The target is a bacterial 5-carboxymethyl-2-hydroxymuconate delta-isomerase.

Target sequence: MPHFIIDCSADILKKHSVDEIIKQVNSSAISTELFYKNDIKVRVNVFNKYSTGEIKEDFIHVFANIMEGRTMEQKANLSKTIVKDLVSLFPLVPHIGTNVIEFEKASYFNKNMLNPNYKFSMP

Starting binder sequence: GPSPEVRAAEERYEREMEPMEIEAQRFLRRERREAIRVKRSGSEEAEARFEREHERRKDRLEKRYNKKYRRLLAPIAAAKAAAARAQQ

Predicted structure:
Amino acid sequence: MPHFIIDCSADILKKHSVDEIIKQVNSSAISTELFYKNDIKVRVNVFNKYSTGEIKEDFIHVFANIMEGRTMEQKANLSKTIVKDLVSLFPLVPHIGTNVIEFEKASYFNKNMLNPNYKFSMP
Amino acid sequence: GPSPEVRAAEERYEREMEPMEIEAQRFLRRERREAIRVKRSGSEEAEARFEREHERRKDRLEKRYNKKYRRLLAPIAAAKAAAARAQQ
């Protein structure tokens, strides 16, 4: 159920495609061992119009939306891993960041949870 | 966890890539300062010239970065392959 939503400036796509960015963030999320790999969702929004202060600079930002229950250390490792791996693809993009947003378990629902026999367990 | 050989290769990667990461950070700071100075000049010609030269300088540094990056990934891949074979 984790959703990784990526906002980026259009010019970075001159270096790597949307598919390559999706593949990298998916691999980064898998490498943390926090998720079942078939639960990971990744998507990209591309911006031609935006502001980064006095001058216009490239950026990539990942909103990592995950179920509550992970430790602060696990969440910090998730954001750090994603940023490190993106820097390897885009060493000269000045603004690369990731934050972690948690779903509240009590208010989250998905299609699989309609089946009373469905079991989902994450540490 | 990863084998001792994989960990050693990953630590070597981080240590040997650090100078390239520092160089990239210094490059970005210099380019930002110059981009601001050029923008404040009010000259569209100076901005266009800076942007073209910035792209060329960026491409040259990325090429050097990518060459070192790829070279340092090879020992990690080799260590991972050896660890996988040892588990057979």

Every structure here is computed, and every verdict on binding is a prediction drawn from those structures, not a measurement.

## Mutant 1

With Arg32Val, Glu62Asp and Tyr65His, the binder is predicted to hold the target far less firmly. In the starting design, Arg32 in the first helix forms a salt bridge with target Glu57 and lies against target Ile55. In the second helix, Glu62 pairs with target Lys15 and Tyr65 covers target Pro91. All three side chains shrink, and the mutant has no reliable pose, so the loss cannot be apportioned. The starting design stays.

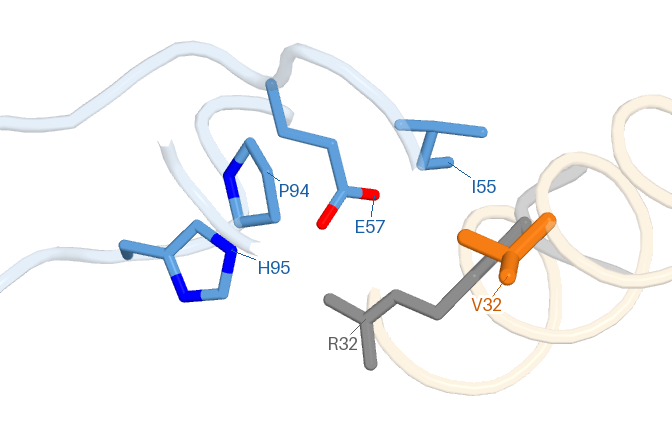
Arg32Val, overlaid on the earlier pose near target Ile55 and Glu57, with the old side chain gray, the new one orange and target residues blue. Each close-up shows one of several predicted models, with close polar atoms joined by dashes; a bond that most other predictions lack is treated as absent in the text.

## Mutant 2

For binding to the target, Ala24Gln, Asn66Glu and Tyr69Phe are predicted to be very harmful. Binder Ala24 only grazes the target loop at Pro91 and Leu92, whereas glutamine hydrogen-bonds to the Leu92 backbone. Binder residue 69 moves from target Ser88 to Leu89 and Pro91, while 66 stays out of contact. The whole pose shifts, and the new hydrogen bond may not repay that rearrangement.

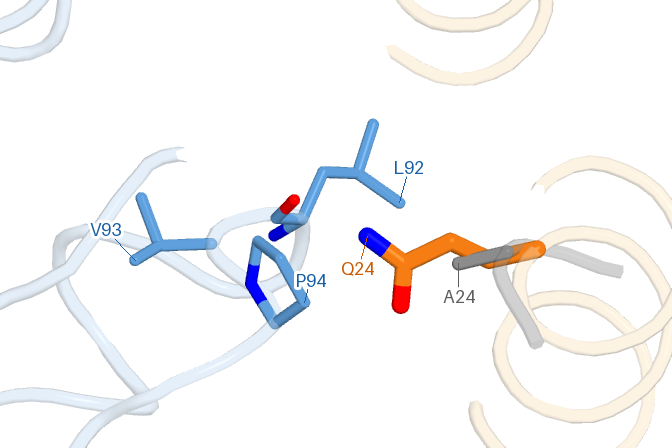
Ala24Gln near target Leu92 and Pro94, with the old binder overlaid on the new pose.

## Mutant 3

Leu28Tyr, Leu61Arg and Tyr69Leu probably impair binding severely. The two original leucines, one from each binder helix, both touch target Leu92. Tyr28 keeps only target Pro94, and Arg61 hardly reaches Leu92. Leu69 still meets target Ser88, but binder Ile36 loses target Ile55. Stripping nonpolar cover from Leu92 is a plausible cause, and the starting design remains the best so far.

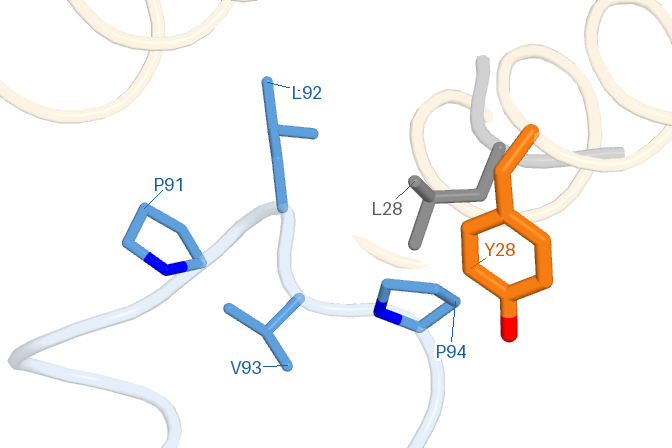
Leu28Tyr beside the target loop from Pro91 to Pro94.

## Mutant 4

Adding Leu28Ile and Leu73Lys to the binder should make binding tighter. Isoleucine touches target Leu92 and Pro94 just as leucine does, and position 73, in the second helix, has no lasting contact either way. The branched side chain may fit the loop better, but the contacts do not explain the gain. Both replacements carry forward in the new best design so far.

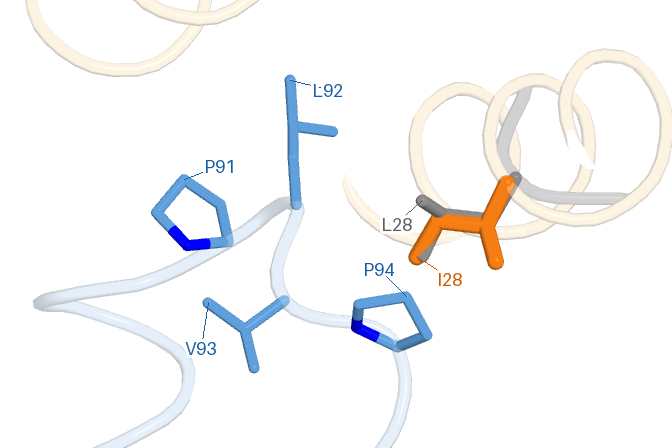
Leu28Ile beside target Leu92 and Pro94.

## Mutant 5

With Glu10Lys, Glu14Asp and Ala35Gly, the binder is expected to hold the target about as firmly as the best design so far. Of these first-helix positions, 10 makes no stable contact, and 14 keeps its salt bridge to target Lys84 with the shorter acid. Glycine gives up most of alanine's contact with target Ile55, but binder Lys39 now leans on that residue, perhaps compensating. None is kept.

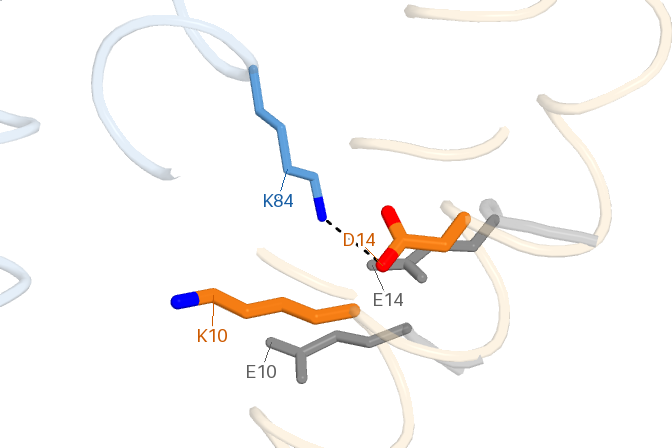
Glu14Asp and Glu10Lys, with target Lys84.

## Mutant 6

For binding to the target, Arg32Tyr and Lys39Tyr are computed to be highly damaging. Tyr32 still touches target Ile55 and Glu57 but cannot form a salt bridge. Tyr39 trades lysine's hydrogen bond to the target Glu54 backbone for packing against Glu54 and Ile55, and binder Ala35 loses Ile55. This acidic loop seems to prefer positive charges to aromatic rings.

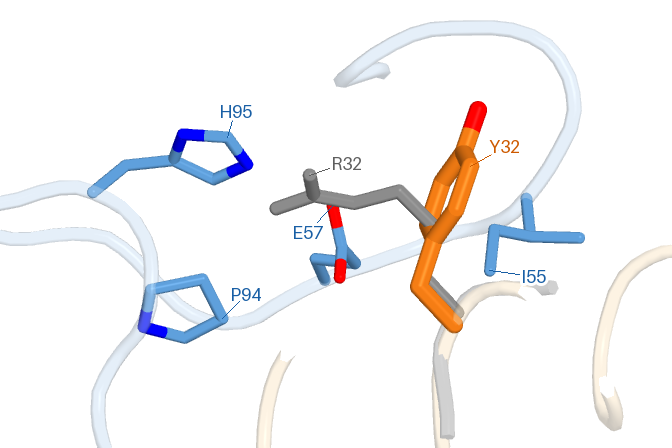
Arg32Tyr near target Ile55 and Glu57.

## Mutant 7

Glu14Asp, Glu21Leu and Glu62Leu probably improve binding. Asp14 retains the salt bridge to target Lys84, and Leu21, in the first helix, only brushes target Val87 and Pro91. Leu62 gives up the salt bridge to target Lys15 and settles against Pro91 as well as Leu92. Binder Ala24 also gains Pro91, and binder Tyr65 hydrogen-bonds to the target Ser88 backbone. Fuller burial of the nonpolar loop may outweigh the lost charge pair, though no replacement is tested alone. All three join the best design so far.

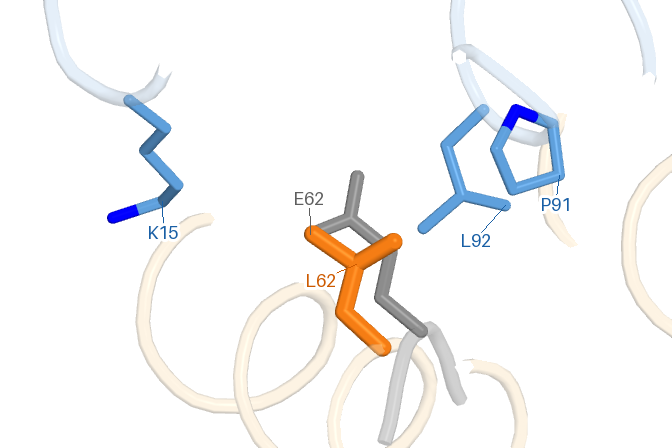
Glu62Leu with target Lys15, Pro91 and Leu92.

## Mutant 8

Adding Leu21Phe and Ile28Asp to the binder should make binding weaker. Phe21 gains contact with target Ser88. Asp28 keeps target Pro94 but loses Leu92 and puts a negative charge near target Glu57. Repulsion and lost nonpolar contact together offer a likely explanation, and the mutant is dropped.

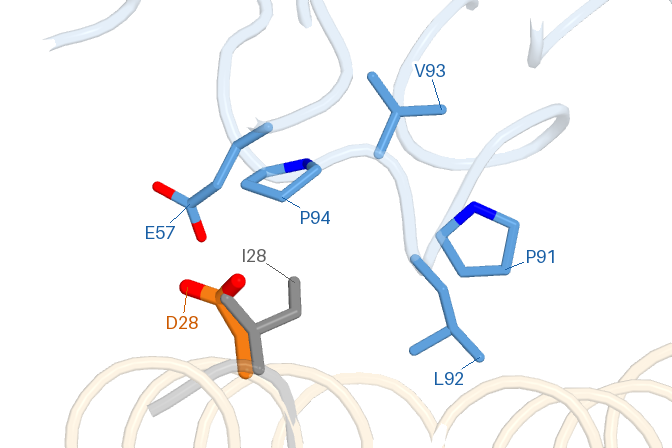
Ile28Asp with target Glu57, Leu92 and Pro94.

## Mutant 9

With Ala24Tyr and Lys39Tyr, the binder is predicted to grip the target much more weakly. No dependable pose emerges, so the new contacts are unknown. Binder Ala24 sits against target Pro91, where a ring may lack room, and replacing Lys39 again removes the amine that bonds to the target Glu54 backbone.

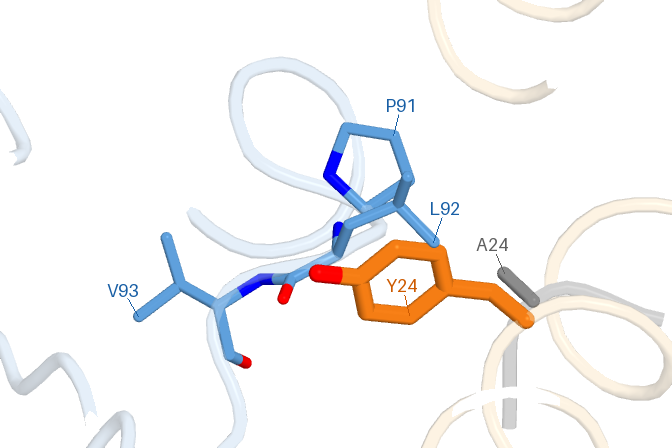
Ala24Tyr, overlaid on the earlier pose near target Pro91 and Leu92.

## Mutant 10

For binding to the target, Asp14Ile, Arg32Tyr and Ile36Asp are expected to be very harmful. The mutant cannot be placed with confidence. It removes the charges that pair with target Lys84 and Glu57, and puts an acid at the first-helix position that touches target Ile55, between two target glutamates. Any of these could contribute.

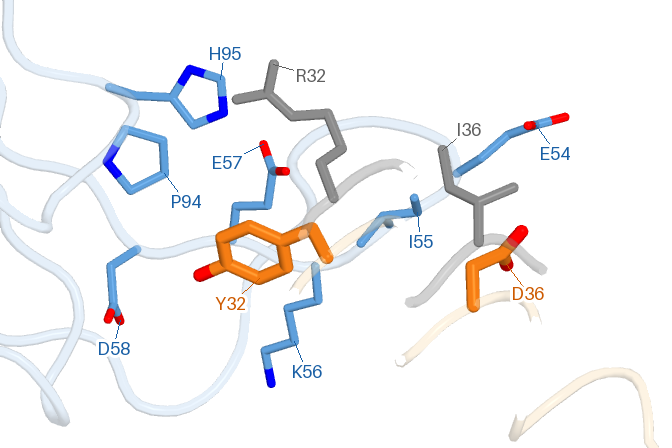
Arg32Tyr and Ile36Asp near target Glu54, Ile55 and Glu57.

## Mutant 11

Arg32Tyr and Lys58Leu probably impair binding greatly. Leu58, in the second helix, preserves lysine's contact with target Leu92, and binder Leu62 gains target Lys15. Tyr32 keeps its packing, but the salt bridge to target Glu57 is gone. That loss recurs in every tyrosine-32 mutant, making it the leading suspect.

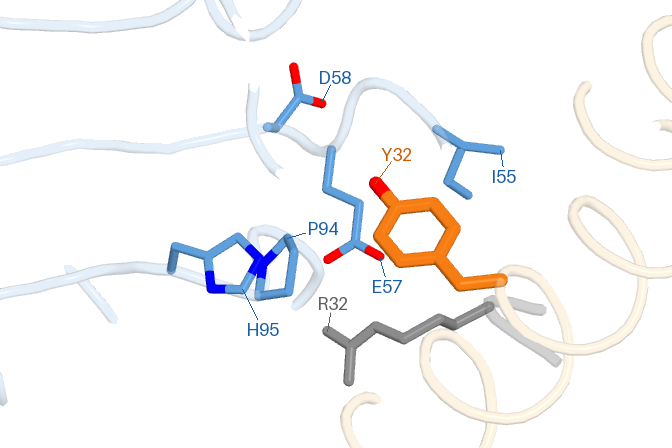
Arg32Tyr with target Ile55, Glu57 and Asp58.

## Mutant 12

Adding Asp59Glu and Leu62Tyr to the binder should leave binding about the same. Either acid at 59 forms a salt bridge with target Lys15. Tyr62 keeps target Pro91 and Leu92, reaches Lys15 and hydrogen-bonds to target His16, while binder Phe27 loses Leu92. The gains and the loss may cancel, and neither replacement is adopted.

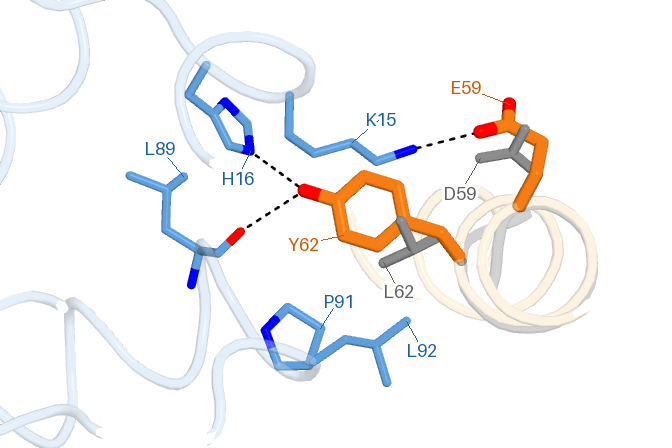
Leu62Tyr and Asp59Glu with target Lys15, His16, Pro91 and Leu92.

## Mutant 13

With Glu5Ala and Tyr69Phe, the binder is modelled to hold the target about as firmly. Binder position 5 makes no lasting contact, and Phe69 rests against target Ser88 as tyrosine does. The hydroxyl appears dispensable, which suggests that Ala24Gln or Asn66Glu matters more in mutant 2. The best design so far is unchanged.

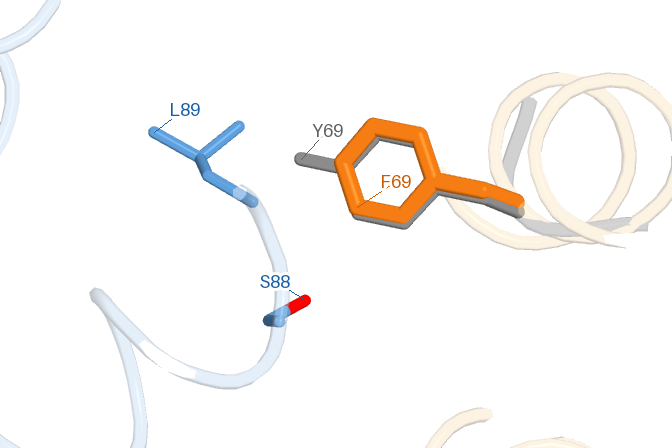
Tyr69Phe beside target Ser88 and Leu89.

## Mutant 14

For binding to the target, Ile28Val and Tyr69Arg are predicted to be inconsequential. Valine still reaches target Leu92 and Pro94. Arginine exchanges ring packing for hydrogen bonds to the side chain and backbone of target Ser88, so this helix position seems to accept either kind of contact. Neither is carried forward.

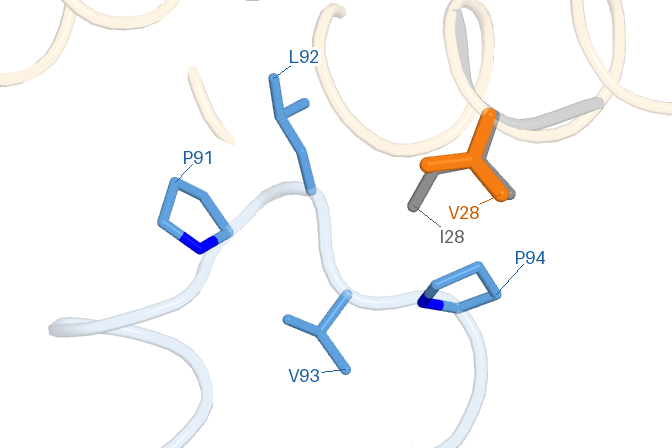
Ile28Val beside target Leu92 and Pro94.

## Mutant 15

Ala24Leu and Leu62Ile probably impair binding. Leu24 touches target Leu92 instead of Pro91, and Ile62 keeps Leu92 but also loses Pro91. Binder Leu61 leaves Leu92, and binder Tyr13 loses a hydrogen bond to target Ser88. Both replacements are nonpolar, so shape seems to matter here as well as chemistry.

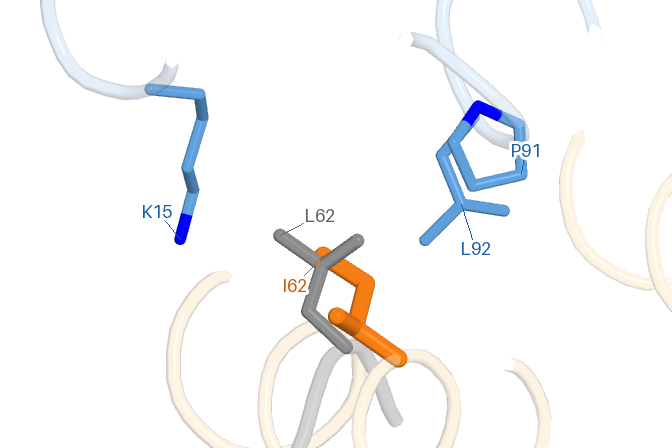
Leu62Ile with target Lys15, Pro91 and Leu92.

## Mutant 16

Adding Tyr13Asp, Leu21Glu and Arg32Gln to the binder should weaken binding. Asp13 drops the hydrogen bond to target Ser88, and Glu21 only skims target Val87. Gln32 keeps its packing and offers target Glu57 a hydrogen bond in place of the salt bridge. Binder Leu62 gains target Lys15, but Ala24 loses target Pro91 and Tyr65 loses its bond to Ser88. The cost may be spread over several sites.

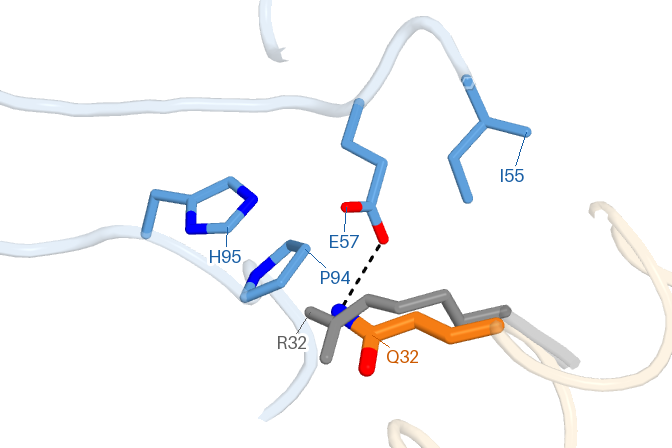
Arg32Gln near target Ile55 and Glu57.

## Mutant 17

With Leu21Lys and Tyr65Phe, the binder is expected to hold the target less firmly. Lys21 has no persistent contact. Phe65 touches target Pro91 and Leu92 but lacks the hydroxyl to bond with the target Ser88 backbone. Binder Ala24 again loses Pro91, as it does with Glu21, hinting that Leu21 helps seat the first helix. Neither replacement is kept.

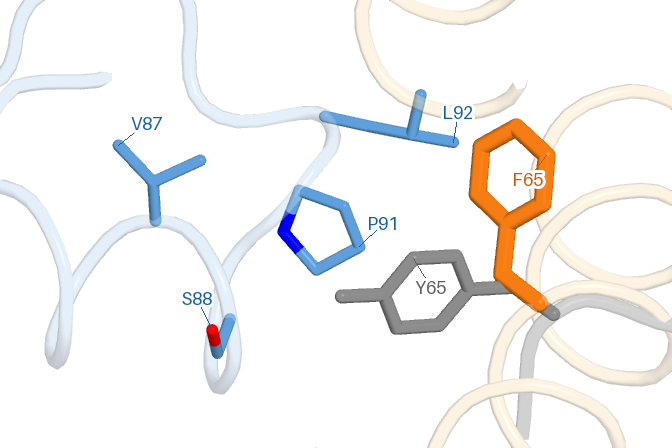
Tyr65Phe with target Ser88, Pro91 and Leu92.

## The resulting design

The best design overall is mutant 7, carrying Glu14Asp, Glu21Leu, Leu28Ile, Glu62Leu and Leu73Lys. It has a confidently modelled interface and is predicted to bind far better than the starting design.

Final sequence: GPSPEVRAAEERYDREMEPMLIEAQRFIRRERREAIRVKRSGSEEAEARFEREHERRKDRLLKRYNKKYRRLKAPIAAAKAAAARAQQ

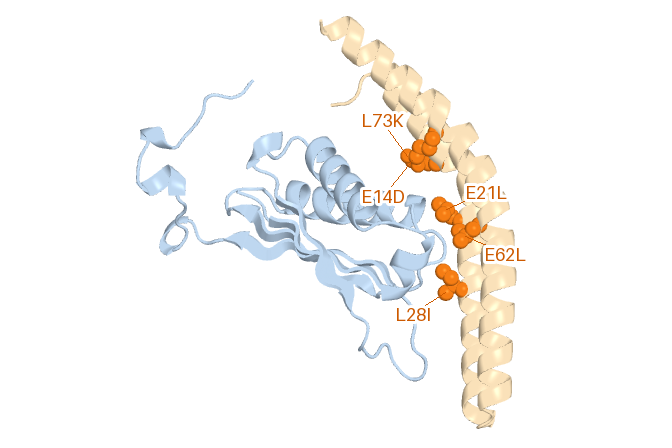
The whole final complex, with the target pale blue, the binder pale orange and side chains that differ from the start as orange spheres.

The predictions favor a close, mostly nonpolar cover over target Pro91, Leu92 and Pro94, supplied by binder Ala24, Phe27, Ile28, Lys58, Leu61, Leu62 and Tyr65, with Leu21 at the edge. Position 24 does best small, 28 suits isoleucine or valine, and 62 suits leucine or tyrosine. At the target's acidic loop, they favor Arg32, Lys39 and Arg40 facing Glu57 and Glu54, with Ala35 and Ile36 against Ile55. Acids of either length at binder 14 and 59 pair with target Lys84 and Lys15. Tyrosines at 13 and 65 hydrogen-bond to target Ser88, while 69 tolerates phenylalanine or arginine.

The replacements to avoid are bulk at binder 24, tyrosine at 28, 32 or 39, acids at 28 or 36, charge at 21 or 61, and anything that removes the Arg32 charge or the Tyr65 hydroxyl. Each appears only alongside other replacements, so these preferences are inferences from the combined predictions.